# Fitting a helical minibinder to a putative bacterial endonuclease

The target is a bacterial protein annotated as containing a putative restriction endonuclease domain, and the sequence used here may be just one domain of it.

Target sequence: MIRHRFSAEDFHRMAEAGILGEDDRVELIRGEVVELSPVGKRHMAALKRLMNALFPLQQAKKALLQVQDPLRLFPDTEPQPDLALLAYRDDFYRERVPEAKDALLVVEVAETSLDHDLQVKLPLYAQAGIPEVWVVDLVREKVHVFRKPQGEGYGEAQALEDGELSVLGLKVPVKEVLP

Starting binder sequence: MTKEYAREFDRLFRSLLRRIRALKRELAREGSRRARLYYRLLDRLERRALRRRERQREEFEAQFGFPYYDFVNEGR

In silico complex, binder last:
């Protein structure tokens, strides 16, 4: 590990100062600024489908959708998941970056990023106590569902090629999120 | 902007720039593909930071009518 590492505060200071701009698709992983994988048309379509399918939860005030924005896991780790369902707040997190304890679900859409999502980000989500993670594998056309975080892993894991995903009482057909 | 904000911006900028430059030196010595990719990202951030500081200087001097660097270096 390089000794000169960035904290989440440093990361946000760079953004506030204009050092990190909108065109910089980066996240902070264990003190390092890491570029996000390029986003193709399949990734964009899958994300739109996920947003559409999960939006009723926000309408019912059961959760807030966060799309490709920072989620703070540790003082030196702040990934940008493709989508997160956050505990509903009337202030819409106006005053702070959402933290791991606020996240009910994290969704990663993987086209070229599957190894990074499974080998780097998933253990971090587990360590942070994120209760459920979906990894939408566009190449293999399945959704991996991880539940019950235990250390650096999840005690429950399944892969769905069809059928339904379930979150907060909402059923989402797997085929709706796999374009 | 306030003069207090200008001092705080200068402190932030210098701190971040020093850390970016130190890390770039370490990555250059390492030489791996990963280190070269990260170096390139940090180099882009450094260039943007320097452009942002120049804009800050221009805005400060337009607003207050005296040299930015004389002000932020006062007492150092």
């Amino acid at each position: 590990m390089i000794r000169h590492r960035f904290s989440a505060e440093d990361f946000h200071r760079m953004a506030e100062a204009g050092i990190l701009g909108e065109d910089d698709r980066v996240e902070l992983i264990r003190g390092e600024v890491v570029e996000l994988s390029p986003v193709g048309k399949r990734h964009m379509a899958a994300l739109k489908r996920l947003m559409n399918a999960l939006f009723p939860l926000q309408q019912a005030k059961k959760a807030l959708l966060q799309v490709q924005d920072p989620l703070r896991l540790f003082p030196d780790t702040e990934p940008q998941p493709d989508l997160a369902l956050l505990a509903y707040r009337d202030d819409f997190y106006r005053e702070r970056v959402p933290e791991a304890k606020d996240a009910l679900l994290v969704v990663e859409v993987a086209e070229t990023s599957l190894d990074h999502d499974l080998q780097v980000k998933l253990p971090l989500y587990a360590q942070a106590g994120i209760p459920e993670v979906w990894v939408v594998d566009l190449v293999r056309e399945k959704v991996h569902v991880f539940r019950k975080p235990q250390g650096e892993g999840y005690g429950e894991a399944q892969a769905l090629e069809d059928g339904e995903l379930s979150v907060l009482g909402l059923k989402v057909p797997v085929k709706e999120v796999l374009p | 902007m306030t003069k207090e904000y200008a001092r705080e911006f200068d402190r932030l900028f210098r701190s971040l720039l020093r850390r970016i430059r130190a890390l770039k030196r370490e990555l250059a010595r390492e030489g791996s593909r990963r280190a070269r990719l990260y170096y390139r990202l940090l180099d882009r951030l450094e260039r943007r930071a320097l452009r942002r500081r120049e804009r800050q200087r221009e805005e400060f001097e337009a607003q207050f009518g005296f040299p930015y660097y004389d002000f932020v270096n006062e007492g150092r």

The target's site spans a helix, strands and loops. It mixes hydrophobic residues, including Phe6, Met14, Ile19, Leu20 and Val33, with charged ones such as Asp10, Arg13, Asp24, Glu32 and Glu35. The 76-residue minibinder meets this surface with two helices.

Every structure and binding outcome here comes from computation rather than experiment. Each design is made from, and compared with, the current lead, meaning the best design so far.

## The second helix and target Glu35

Binder Arg44 forms a salt bridge with target Glu35, while binder Ala49 rests against target Ile19. How does Arg44→Asn together with Ala49→Asp look for binding? Poor: predicted binding deteriorates sharply, and no reliable bound arrangement emerges. Asparagine cannot keep the salt bridge, and aspartate would put a charge against a hydrophobic side chain. Either could be responsible, and neither is kept.

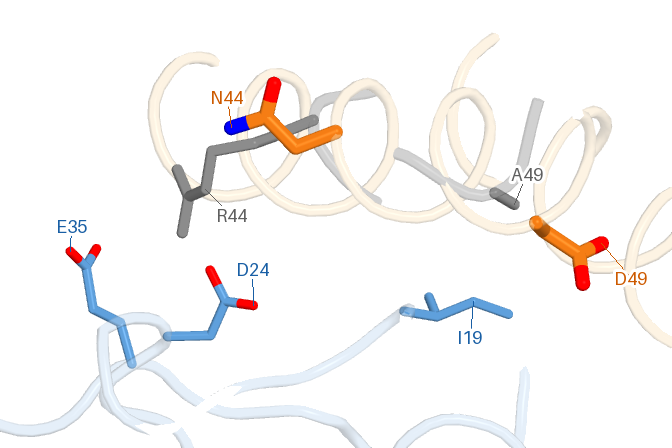
Binder changes Arg44→Asn and Ala49→Asp near target Ile19, Asp24 and Glu35, with old side chains in gray, new ones in orange and target residues in blue. In every panel, a dashed line is a polar contact in that particular model; the discussion ignores those that don't recur across predictions.

## The far end of the first helix

Binder Glu26 only grazes target Ile2, Arg3 and His4. What happens to binding with Glu26→Thr? It is predicted to stay about level, so the change is set aside. Thr26 makes no lasting contact, and binder Leu23 loses touch with target Phe6. The glutamate's glancing contacts probably contribute little.

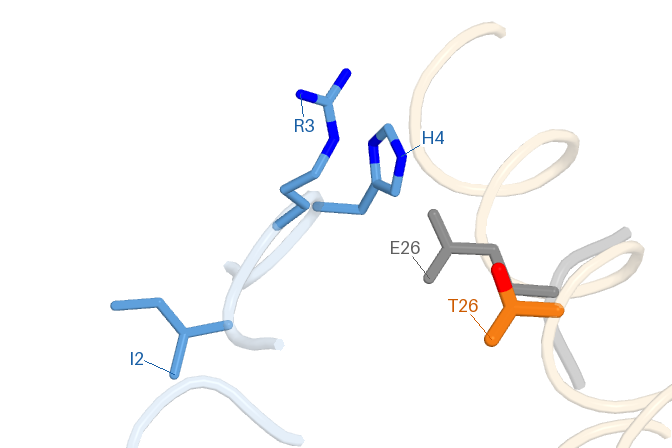
Binder Glu26→Thr beside target Ile2, Arg3 and His4.

Binder Glu30 has no consistent partner on the target. Does Glu30→Gln send predicted binding up, down or flat? Essentially flat, and the current lead stays. Gln30 also finds no partner, which may explain why the charge is dispensable. Binder Arg19 loses its hydrogen bond to the backbone of target Arg5, at no evident cost.

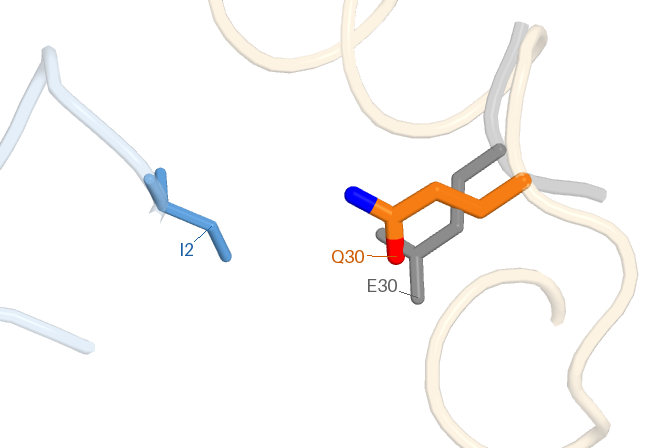
Binder Glu30→Gln with target Ile2.

## The second helix and the target's Ile19 loop

Binder Arg48 lies against target Ile19, hydrogen-bonds to that residue's backbone and forms a salt bridge with target Asp24. Which is predicted to bind more tightly, the Arg48→Tyr design or the current lead? The current lead, by a wide margin. The tyrosine design cannot be placed on the target with confidence. A rigid, neutral ring is probably a poor substitute for arginine's flexible stalk and charged tip.

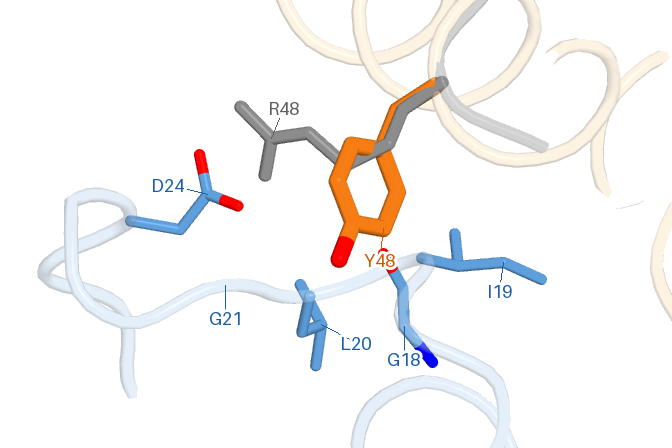
Binder Arg48→Tyr, laid onto the earlier design's pose, near target Ile19, Leu20 and Asp24.

Arg48→Leu replaces the same link to target Ile19 and Asp24 with an aliphatic side chain. Its effect on binding? A severe predicted loss, again with no dependable bound structure, so Arg48 stays. Since both a ring and a smaller hydrophobe fall short, arginine's charge and hydrogen bonding likely matter beyond the space it fills.

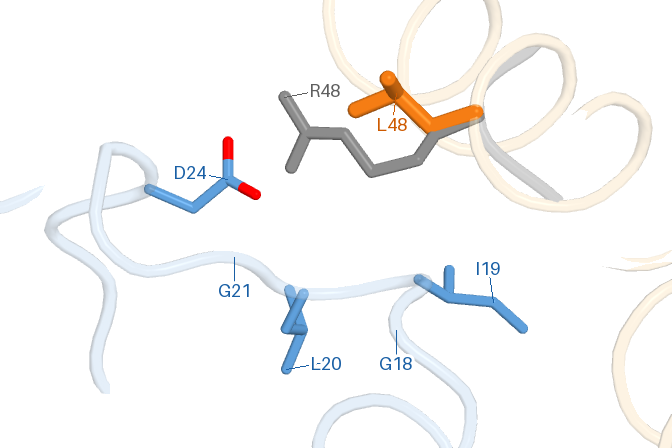
Binder Arg48→Leu, overlaid on the earlier design's pose, near target Ile19, Leu20 and Asp24.

Binder Arg34 forms a salt bridge with target Glu32, and binder Leu45 nestles against target Ile19 and Leu20. Is predicted binding impaired, preserved or enhanced by Arg34→Leu plus Leu45→Val? Heavily impaired, and the pair is dropped. No convincing complex is modelled. The missing charge pair, valine's shorter reach or both could account for this.

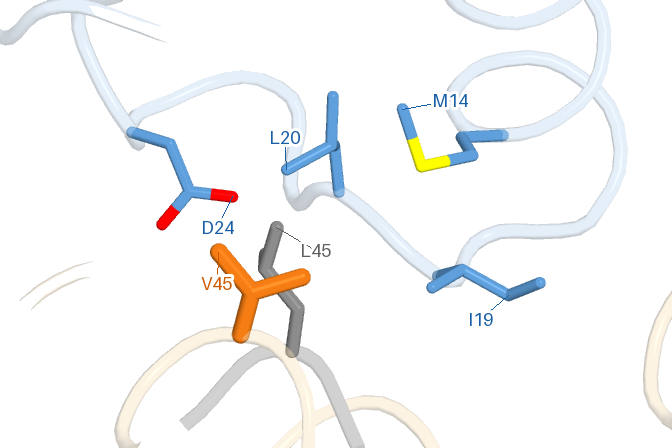
Binder Leu45→Val near target Met14, Ile19, Leu20 and Asp24.

Binder Arg33, near the start of the second helix, makes no stable contact with the target. How does Arg33→Pro look? Unremarkable, with predicted binding about the same, and it is not carried forward. Pro33 does not engage the target either. Proline disrupts the middle of a helix but often fits its first turn, which may be why it is tolerated.

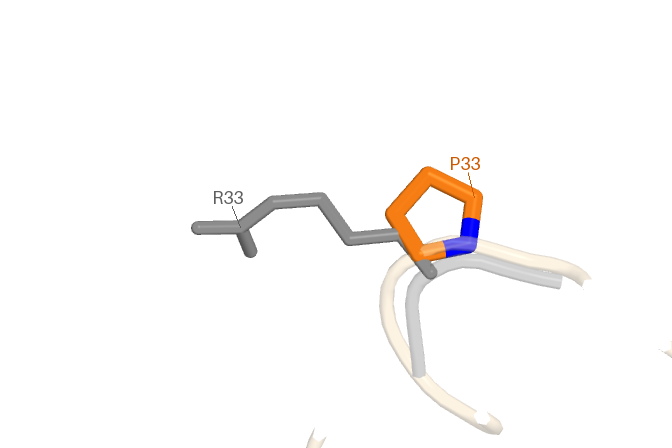
Binder Arg33→Pro, with no target residue close enough to draw.

## Around target Phe6 and Ile19

Binder Phe13 has no regular target contact, whereas binder Arg19 pairs with target Asp10 and hydrogen-bonds to the backbone of target Arg5. What happens with Phe13→Leu and Arg19→Val together? Predicted binding goes up, and this design becomes the current lead. Binder Leu13 now touches target Ile19, and binder Val19 sits against target Phe6. Added hydrophobic contact may outweigh the lost polar bonds, though this comparison cannot divide the credit.

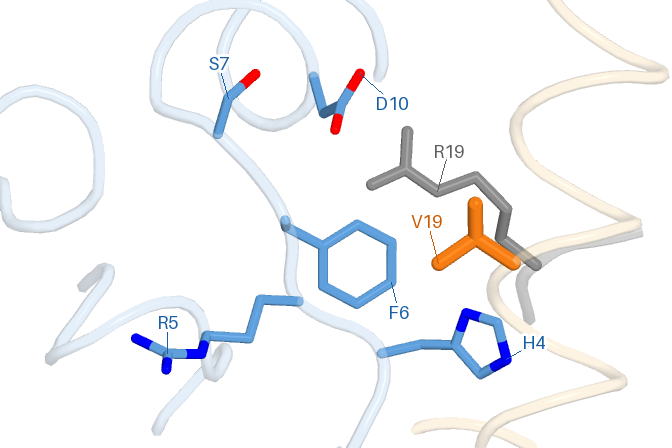
Binder Arg19→Val near target Arg5, Phe6 and Asp10.

Binder Leu45 still contacts target Ile19 and Leu20. Up, down or flat: where does Leu45→Ile take predicted binding? Down, so leucine stays. Ile45 touches the same two residues, and binder Leu41, Arg44 and Arg52 even gain contacts with target Val26, Asp24 and Ile19, respectively. The contacts do not explain the decline.

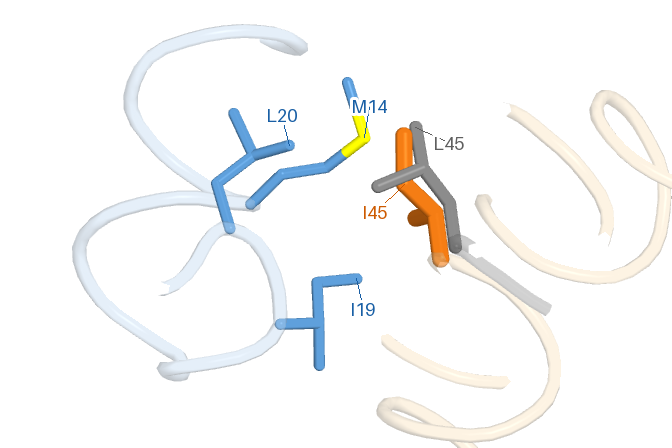
Binder Leu45→Ile beside target Met14, Ile19 and Leu20.

Binder Leu23 leans on target Arg3, His4 and Phe6. Which is expected to bind more tightly, the Leu23→Gln design or the current lead? The glutamine design, which takes over as the current lead. Gln23 still touches target His4 and Phe6, and adds hydrogen bonds to the backbone of target His4 and Gly31. Other contacts shift, with binder Leu13 leaving target Ile19. The likely advantage is an amide that satisfies backbone groups leucine cannot bond with.

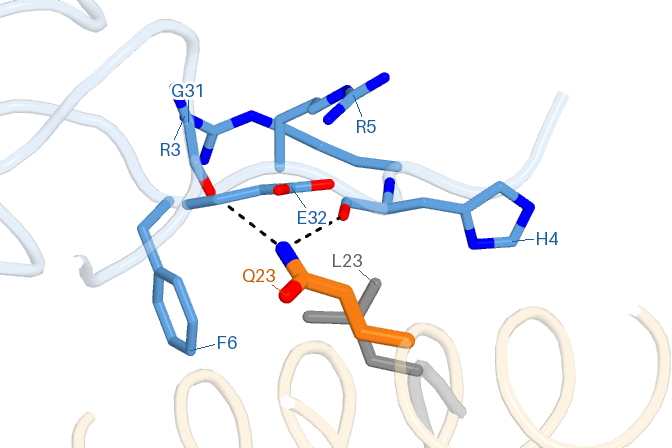
Binder Leu23→Gln among target His4, Phe6 and Gly31.

Binder Val19 now rests on target Arg5 and Phe6. What does Val19→Arg do to predicted binding? Very little, so valine stays. Arginine regains the salt bridge with target Asp10 and touches target His4, while binder Gln23 loses its bond to target Gly31. Gains and losses may cancel, which cautions against crediting valine alone for the earlier paired improvement.

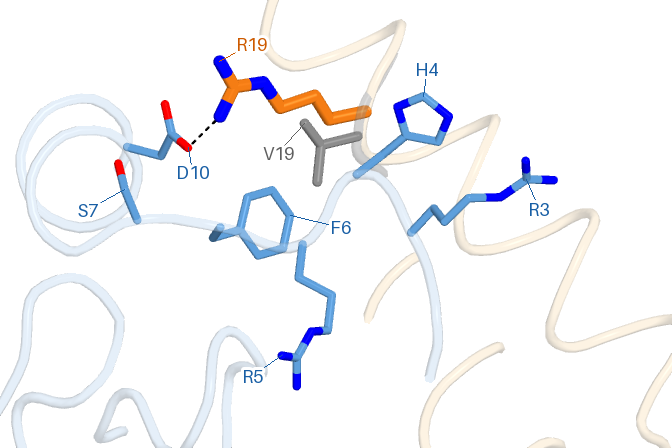
Binder Val19→Arg near target His4, Arg5, Phe6 and Asp10.

## The second helix from target Val33 to Met14

Binder Tyr38 lies across target Glu32 and Val33 and hydrogen-bonds to the Val33 backbone, while binder Leu42 touches target Phe6. Do Tyr38→Trp and Leu42→Met impair, preserve or enhance predicted binding? They impair it greatly, and neither is kept.

Trp38 contacts target Glu32 and Val34 but lacks the backbone bond, and Met42 touches target Phe6 and Val33. Binder Arg34 also loses its salt bridge, and binder Arg52 its hydrogen bond to target Ala17. The lost polar links are a plausible cause, though neither change is tested alone.

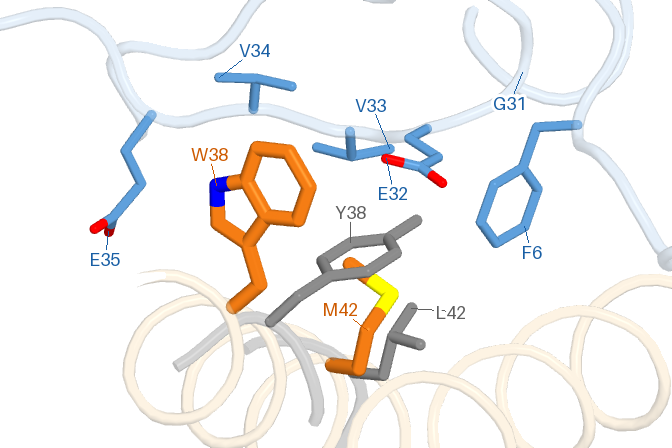
Binder Tyr38→Trp and Leu42→Met near target Phe6, Glu32, Val33 and Val34.

Binder Ala49 meets target Ile19 with just a methyl group. How does Ala49→Phe look? Unfavorable: predicted binding weakens, and alanine stays. Phe49 reaches both target Ile19 and Met14, but binder Leu16 loses its own contact with Met14. The ring may crowd a spot that is already well filled.

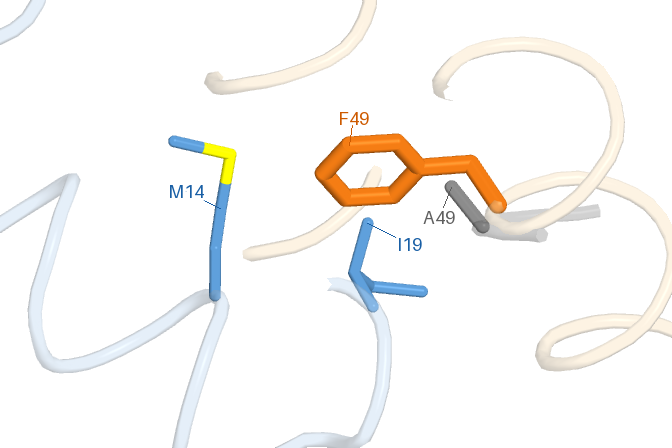
Binder Ala49→Phe beside target Met14 and Ile19.

## The target helix and its neighboring loop

Binder Leu12 lies against target Arg13. What happens to binding with Leu12→Trp? It is predicted to rise, making this design the current lead. Trp12 spreads across target Arg13, Met14 and Ile19 and hydrogen-bonds to target Asp10, while binder Glu8 gains a salt bridge with target Arg13. Tryptophan probably suits this mixed patch because it combines a broad nonpolar face with a hydrogen-bond donor.

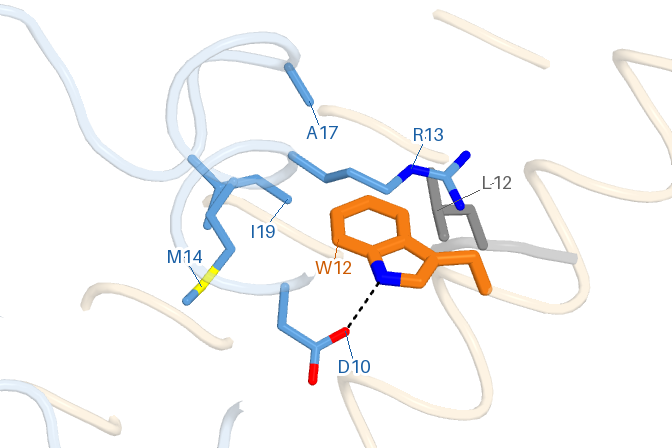
Binder Leu12→Trp among target Asp10, Arg13, Met14 and Ile19.

With Trp12 in place, binder Leu45 continues to touch target Ile19 and Leu20. Is predicted binding up, down or flat with Leu45→Ile in this setting? About flat, and leucine is retained. Ile45 keeps target Leu20 and trades Ile19 for Val33. The same change is costly in an earlier design, so its effect seems to depend on the surrounding interface.

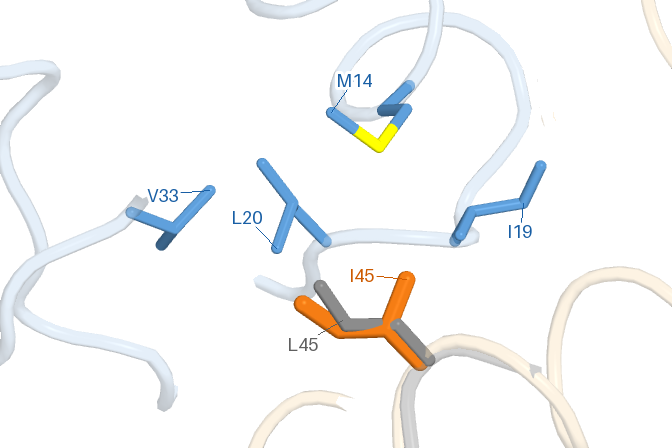
Binder Leu45→Ile near target Met14, Ile19, Leu20 and Val33.

## What this target wants from a binder

The best design overall carries Leu12→Trp, Phe13→Leu, Arg19→Val and Leu23→Gln. Its predicted binding is far better than that of the starting design, and its interface is modelled with confidence.

Best design sequence: MTKEYAREFDRWLRSLLRVIRAQKRELAREGSRRARLYYRLLDRLERRALRRRERQREEFEAQFGFPYYDFVNEGR

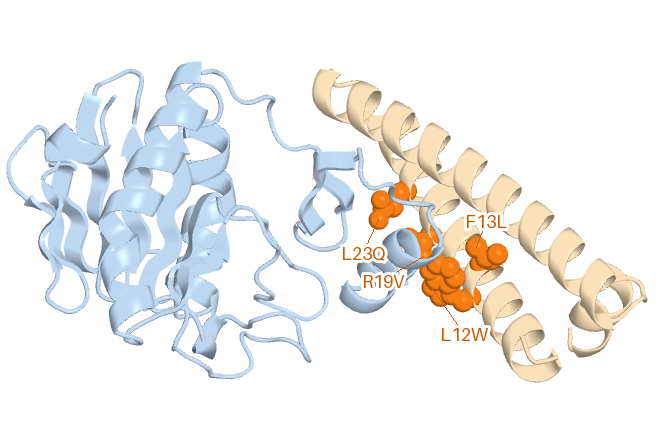
The whole complex, with the target in pale blue, the binder in pale orange and side chains that differ from the start as orange spheres.

On the binder's first helix, the predictions favor side chains that both pack and hydrogen-bond: tryptophan at 12 against the target helix, and glutamine at 23 against the backbone of target His4 and Gly31. Between them, binder Leu16 and Ile20 cover target Phe6, and position 19 accepts valine or arginine. Binder positions 26, 30 and 33 tolerate the changes tried but gain nothing from them.

On the second helix, the predictions favor arginine at 48 for target Asp24 and the Ile19 backbone, a small residue at 49, and leucine at 45, where isoleucine works only in some settings. Paired changes suggest, less directly, keeping binder Tyr38 and Leu42, along with Arg34 and Arg44 opposite the target's glutamates. The main things to avoid are removing positive charges that face acidic residues along this helix, giving up Tyr38's backbone bond, and placing bulk, or possibly negative charge, at binder position 49.